The surface this binder covers on the Link domain of mouse Stabilin-1 is made mostly of loops, with a few strand residues among them, and it mixes aromatic, aliphatic and charged side chains. The structures and binding effects described here are all computed, and none is measured in a laboratory.

Target sequence: GVFHIQATSGPYGLTFSEAKEACEGQGAVLASLPQLSAAQQLGFHVCFVGWLANGSAAHPVVTPAADCGNNRVGVVSLGVRKNLSELWDAYCYR

Starting minibinder, 75 residues: GKDFFRFLTEEEFRQLREALEAGDTEAFRRVYRRVKRRMRRAPGVDYETIQRAQAFFYQARANPREHAEAFLEAQ

At the start, the binder's fourth helix runs along the target. Its Tyr47 meets target His59, Val76 and Leu78, its Glu48 and Arg52 pair with target Arg81 and Glu86, and its middle lies against target Tyr12 and Trp88. From the third helix, Arg40 reaches target Asp67. Every mutation is in the binder, and each mutant is built on, and compared with, the best design so far.

Q: Can you tell me if Q59V compromises binding?

A: Yes, predicted binding is compromised. Gln59, on the fourth helix, rests against target Leu87, whereas valine meets target Pro11 and the binder shifts. The short, branched side chain probably cannot reach as far. The starting design stays.

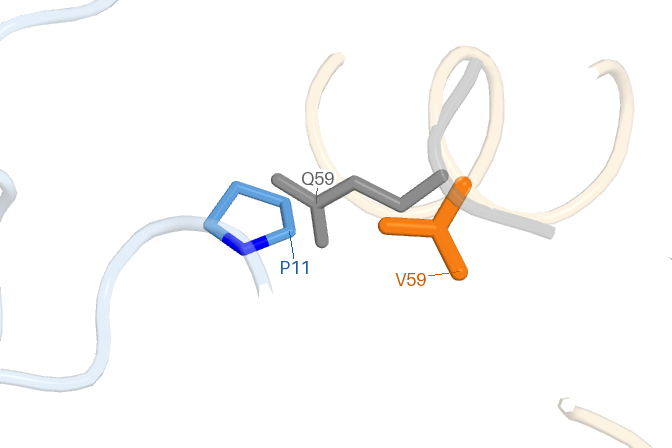
Q59V near target Pro11, with the old binder laid onto the new pose, the old side chain gray, the new one orange and the target residue blue. In every panel, a dashed line is a polar contact in that particular model; some don't hold up in repeat predictions, and the text doesn't count them.

Q: In what direction, if any, would Q51A move binding?

A: Upward, by prediction. Gln51, mid-helix, hydrogen-bonds to target Tyr12 and touches Val49 and Trp88. Alanine sits against target Leu78 and Trp88, while binder Gln54 takes over the hydrogen bond. A small nonpolar group seems to suit this greasy patch. Q51A is kept.

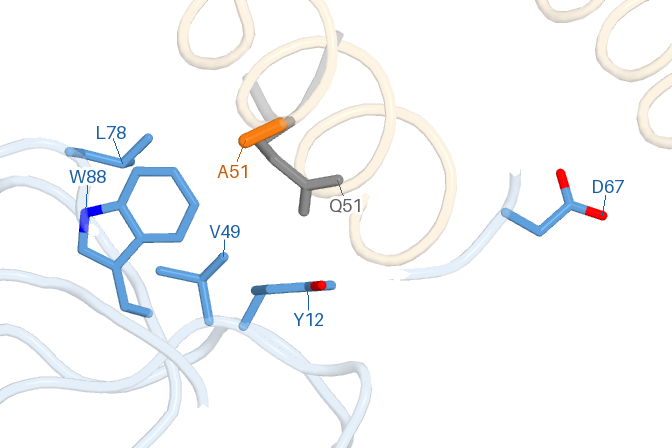
Q51A among target Tyr12, Val49, Leu78 and Trp88.

Q: If K36R/Q59R were made, would binding suffer?

A: No, it is predicted to improve slightly. On the third helix, Arg36 loses the salt bridge that lysine makes with target Asp67. Gln59 by now touches target Tyr12 and hydrogen-bonds to its backbone, and arginine does the same with both Tyr12 and Leu87. That reach may help, though neither mutation is tested alone. Both are kept.

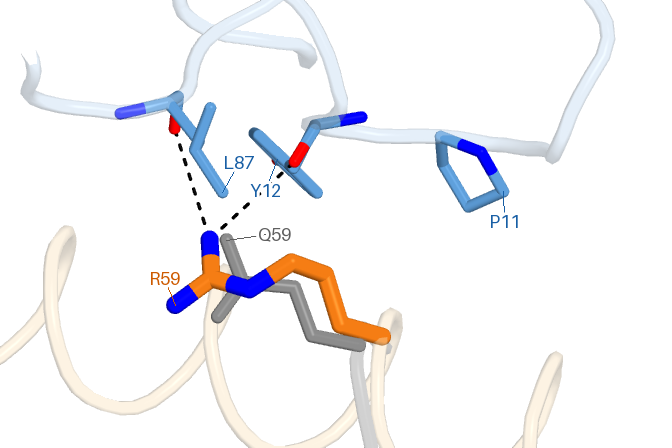
Q59R with target Pro11, Tyr12 and Leu87.

Q: Does Q54K/A55Q compromise binding?

A: Yes, modelled binding weakens. Lys54 trades glutamine's contacts with target Tyr12 for a hydrogen bond to the Cys47 backbone. Gln55 stays against target Tyr12 and Trp88 and bonds to the Leu87 backbone, but binder Ala51 parts from Trp88. Extra bulk at position 55 may crowd the helix. The pair is dropped.

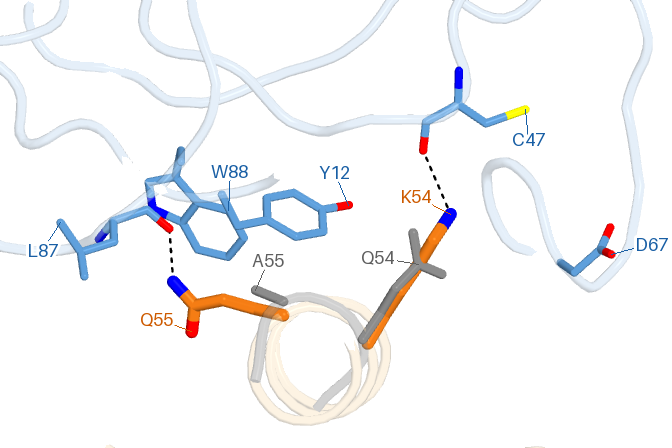
Q54K/A55Q with target Tyr12, Cys47, Leu87 and Trp88.

Q: Which way, if any, would R40Q move binding?

A: Predicted binding stays about where it is. Both side chains hydrogen-bond to the backbone of target Ala66, and glutamine exchanges contact with Asp67 for a hydrogen bond to Asn70. Gains and losses appear to cancel, and the mutant is set aside.

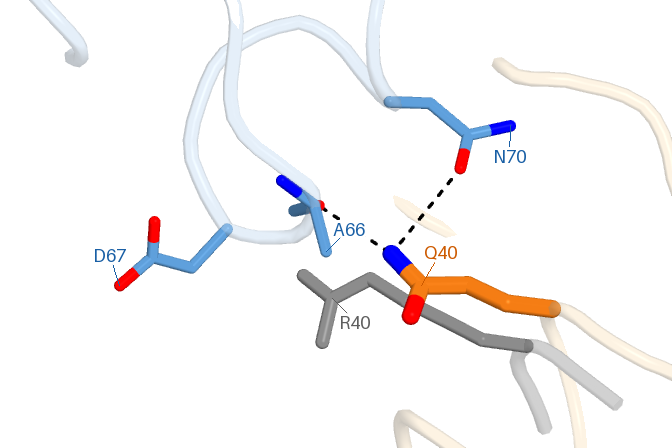
R40Q beside target Ala66, Asp67 and Asn70.

Q: Would binding suffer if R40Q/Q54K were made?

A: No, it would actually improve in the model. Gln40 again bonds to target Ala66 and Asn70. Lys54 leaves target Tyr12, hydrogen-bonds to the backbones of Cys47 and Asp67, and forms a salt bridge with Asp67. Since R40Q alone changes little, lysine probably supplies the gain, which also casts suspicion on A55Q earlier. R40Q/Q54K is carried forward.

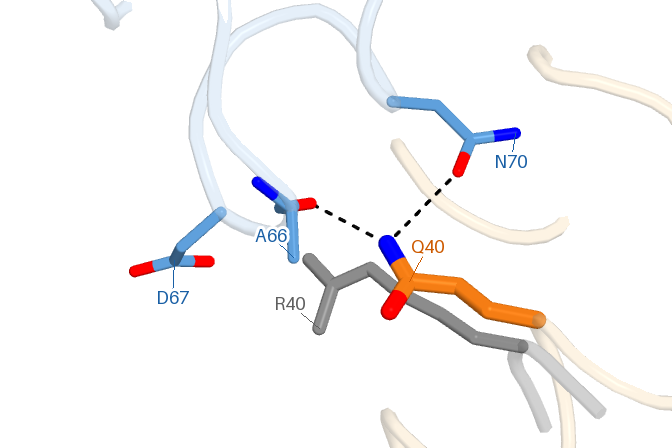
R40Q in the double mutant, with target Ala66, Asp67 and Asn70.

Q: Can you tell me if Y47L compromises binding?

A: No, computed binding is about intact. Tyr47, early in the fourth helix, hydrogen-bonds to target His59 and covers Gly69, Asn70, Val76 and Leu78. Leucine touches only target Asn70 and Arg72. New contacts elsewhere, such as binder Asn63 with the target Ser9 backbone, may compensate. Tyrosine stays.

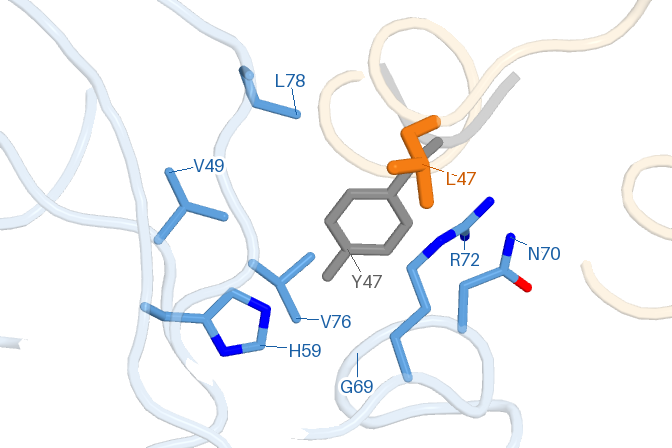
Y47L with target His59, Asn70, Arg72, Val76 and Leu78.

Q: In what direction, if any, would Q40N/R52Y move binding?

A: Downward, the prediction says. The shorter Asn40 only grazes target Ala66 and Asn70. Tyr52 escapes arginine's closeness to the positive target Arg81 and hydrogen-bonds to Arg81 and Glu86, but gives up the Glu86 salt bridge. Either loss could matter, and neither mutation is kept.

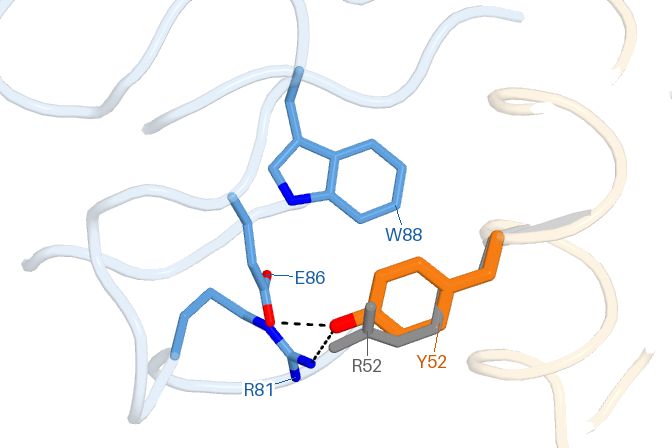
R52Y with target Arg81, Glu86 and Trp88.

Q: If R36W/Q40W were made, would binding suffer?

A: Yes, predicted binding would suffer badly. In the best design so far, Arg36 forms a salt bridge with target Asp67, and Gln40 hydrogen-bonds to target Ala66 and Asn70. The tryptophans lean on the same loop without those bonds. Bulky rings are apparently poor substitutes on so polar a surface, and both are discarded.

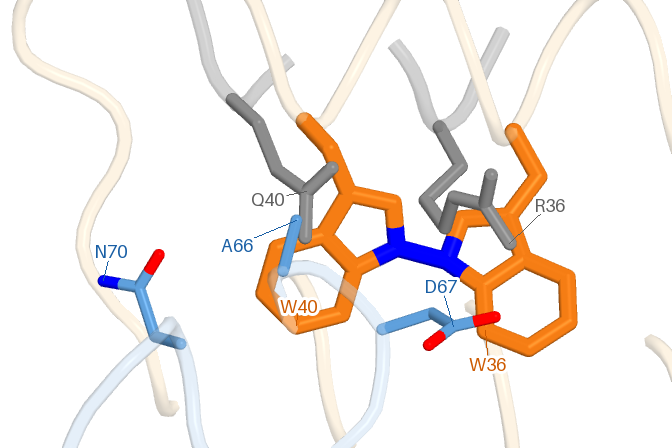
R36W/Q40W against target Ala66, Asp67 and Asn70.

Q: Does R65P compromise binding?

A: It doesn't; it slightly strengthens predicted binding. Position 65 lies in a binder loop, and neither residue has steady contact with the target, so contacts don't explain the gain. Proline may stiffen the loop. R65P is kept.

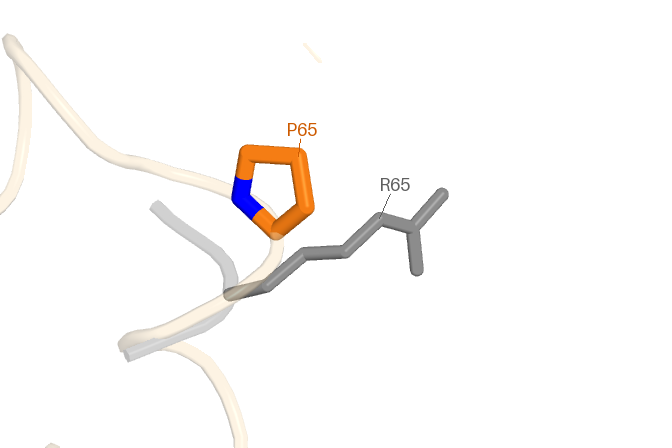
R65P, with no target residue near enough to draw.

Q: Which way, if any, would Q40N/Y47E move binding?

A: Sharply downward in the model. Asn40 lets go of target Ala66 and Asn70, and binder Arg36 loses target Asp67. Glu47 gains a salt bridge with target Arg72 but retains only Val76 of tyrosine's partners. Since leucine is tolerated here, a charge beside the nonpolar strand residues may be the trouble, along with the loosened third helix. The pair is dropped.

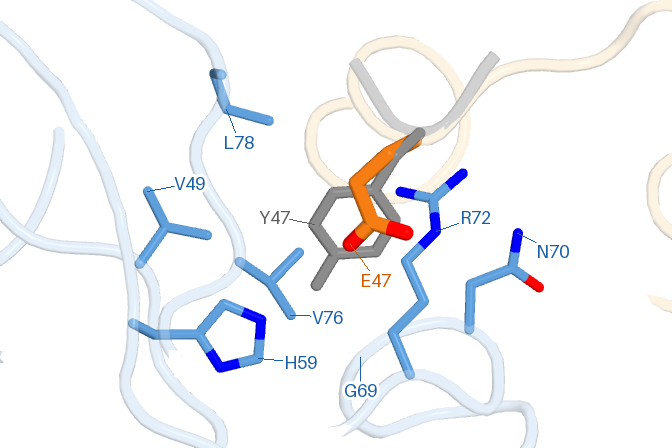
Y47E with target His59, Arg72, Val76 and Leu78.

Q: Would binding suffer with I50L?

A: No, it is expected to hold roughly steady. Ile50, on the fourth helix, just brushes target Asn70, and leucine settles against it. A hydrocarbon probably gains little from a polar amide. Isoleucine remains.

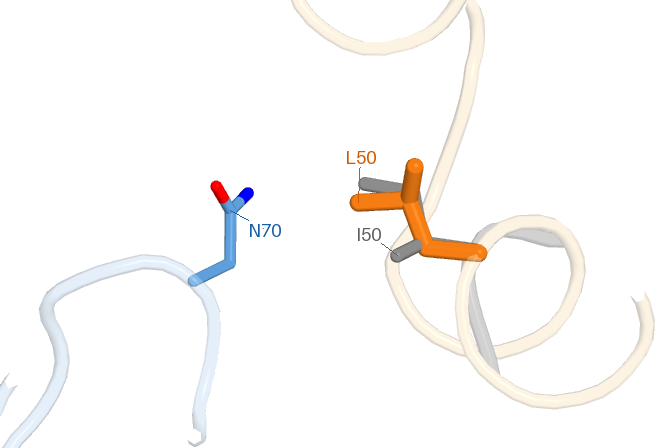
I50L next to target Asn70.

Q: Can you tell me if F28L/Q40R compromises binding?

A: It doesn't; predicted binding strengthens. Position 28, on the third helix, has no lasting target contact with either side chain. The restored Arg40 swaps hydrogen bonds to target Ala66 and Asn70 for a salt bridge with Asp67. Charge pairing may help, but arginine and glutamine fare alike earlier, so Leu28 could be acting within the binder. Both are carried forward.

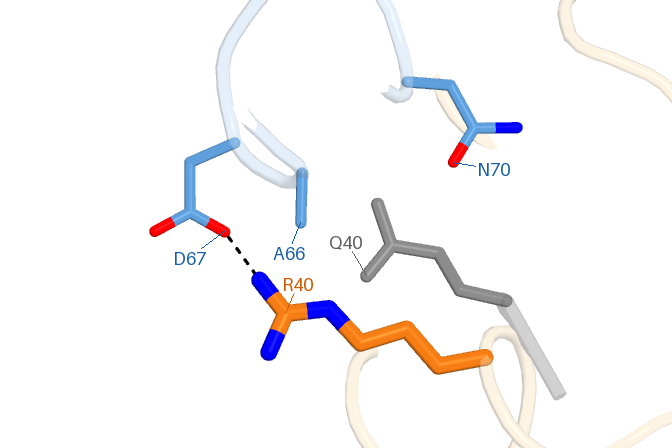
Q40R with target Ala66, Asp67 and Asn70.

Q: In what direction, if any, would R52Q move binding?

A: No clear direction; computed binding stays put. Arg52 pairs with target Glu86 but sits near the like-charged Arg81, while glutamine simply lies on target Trp88. Losing an attraction and a repulsion together plausibly evens out. Arg52 stays.

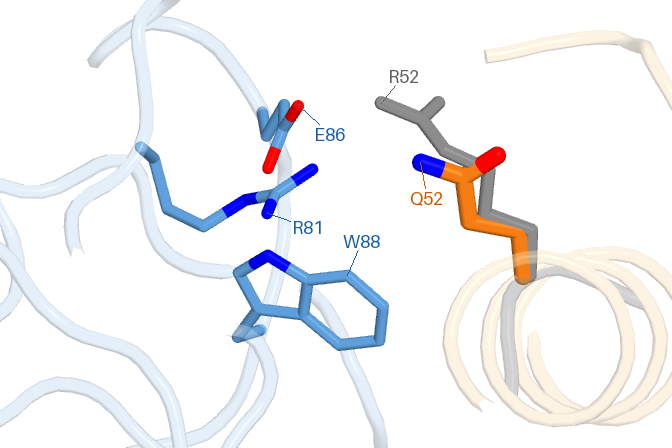
R52Q with target Arg81, Glu86 and Trp88.

Q: If R36Y/A55G were made, would binding suffer?

A: Yes, it is predicted to suffer. Tyr36 touches target Ala66 and bonds to the Asp67 backbone, but the binder shifts and positions 36 and 40 both lose their salt bridges to Asp67. Gly55 lacks the methyl group that rests on target Tyr12 and Trp88, and glycine also tends to loosen helices. Either mutation could be responsible, and neither is kept.

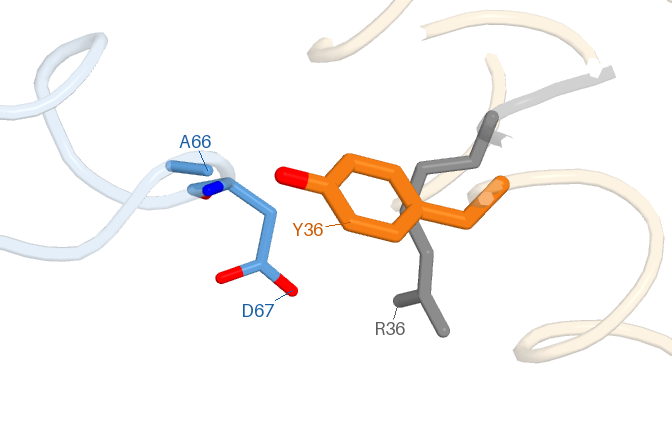
R36Y beside target Ala66 and Asp67.

Q: Does Y47T/K54I compromise binding?

A: Yes, severely, by prediction. The binder can no longer be placed reliably, so its new contacts are unknown. Threonine is probably too short to span tyrosine's patch around target His59, and isoleucine's side chain cannot make lysine's hydrogen bond to the target Cys47 backbone. Both are discarded.

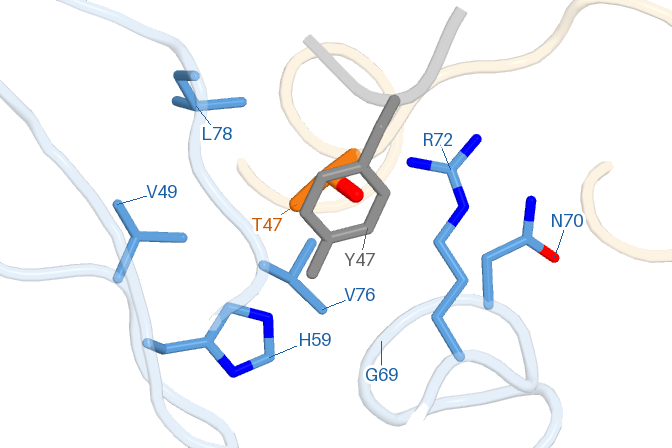
Y47T with target His59, Asn70, Val76 and Leu78.

Q: Which way, if any, would R40W/A55L move binding?

A: Far downward in the model, with no trustworthy placement on the target. Tryptophan cannot reproduce the salt bridge from Arg40 to target Asp67, and leucine may be too large for alanine's spot against target Tyr12 and Trp88. The two effects can't be separated, and the pair is dropped.

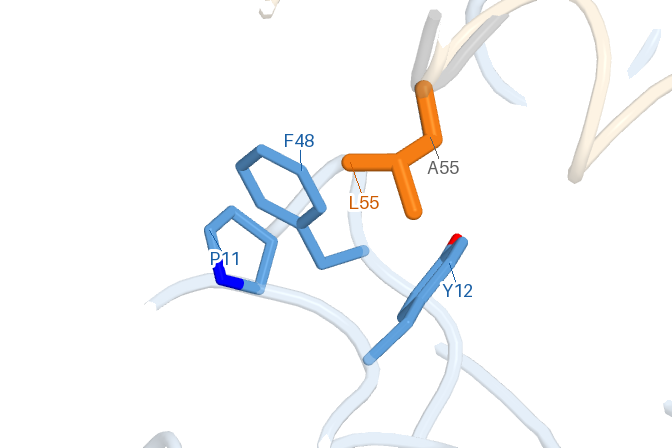
A55L near target Pro11, Tyr12 and Phe48, with the old binder laid onto the new pose.

The best design overall carries F28L/K36R/Q51A/Q54K/Q59R/R65P. Its predicted binding is far better than that of the starting design, and its interface is modelled with confidence.

Final sequence: GKDFFRFLTEEEFRQLREALEAGDTEALRRVYRRVRRRMRRAPGVDYETIARAKAFFYRARANPPEHAEAFLEAQ

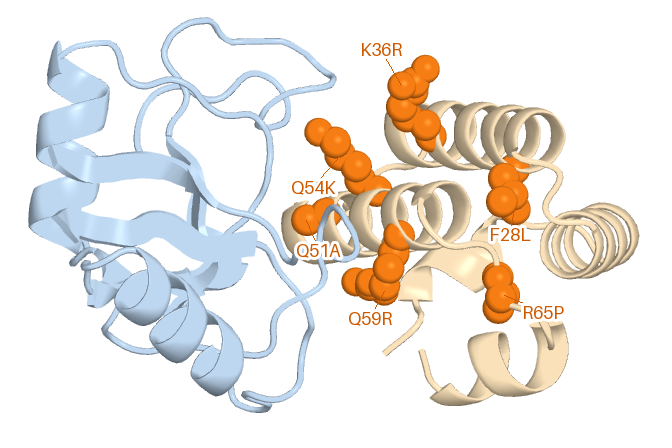
The whole final complex, with the target pale blue, the binder pale orange and the side chains that differ from the start as orange spheres.

Against this target, the predictions favor a helix that lies close to Tyr12, Leu78 and Trp88, with alanine at binder positions 51 and 55. Longer side chains surround that center: Tyr58 covers target Pro11, Tyr12 and Phe48, Lys54 bonds to the target Cys47 backbone, and Arg59 reaches the backbones of target Tyr12 and Leu87. Binder Tyr47 covers the target's strand patch, though leucine does about as well, and position 52 accepts arginine or glutamine.

Facing the target's Asp67 loop, the predictions favor long polar side chains, with arginine at binder position 36 and arginine or glutamine at 40. Away from the interface, they lean slightly toward proline at 65. They disfavor valine at 59 and, on the evidence of double mutants only, aromatic rings at 36 or 40, asparagine at 40, glutamate or threonine at 47, tyrosine at 52, isoleucine at 54, and glycine, glutamine or leucine at 55.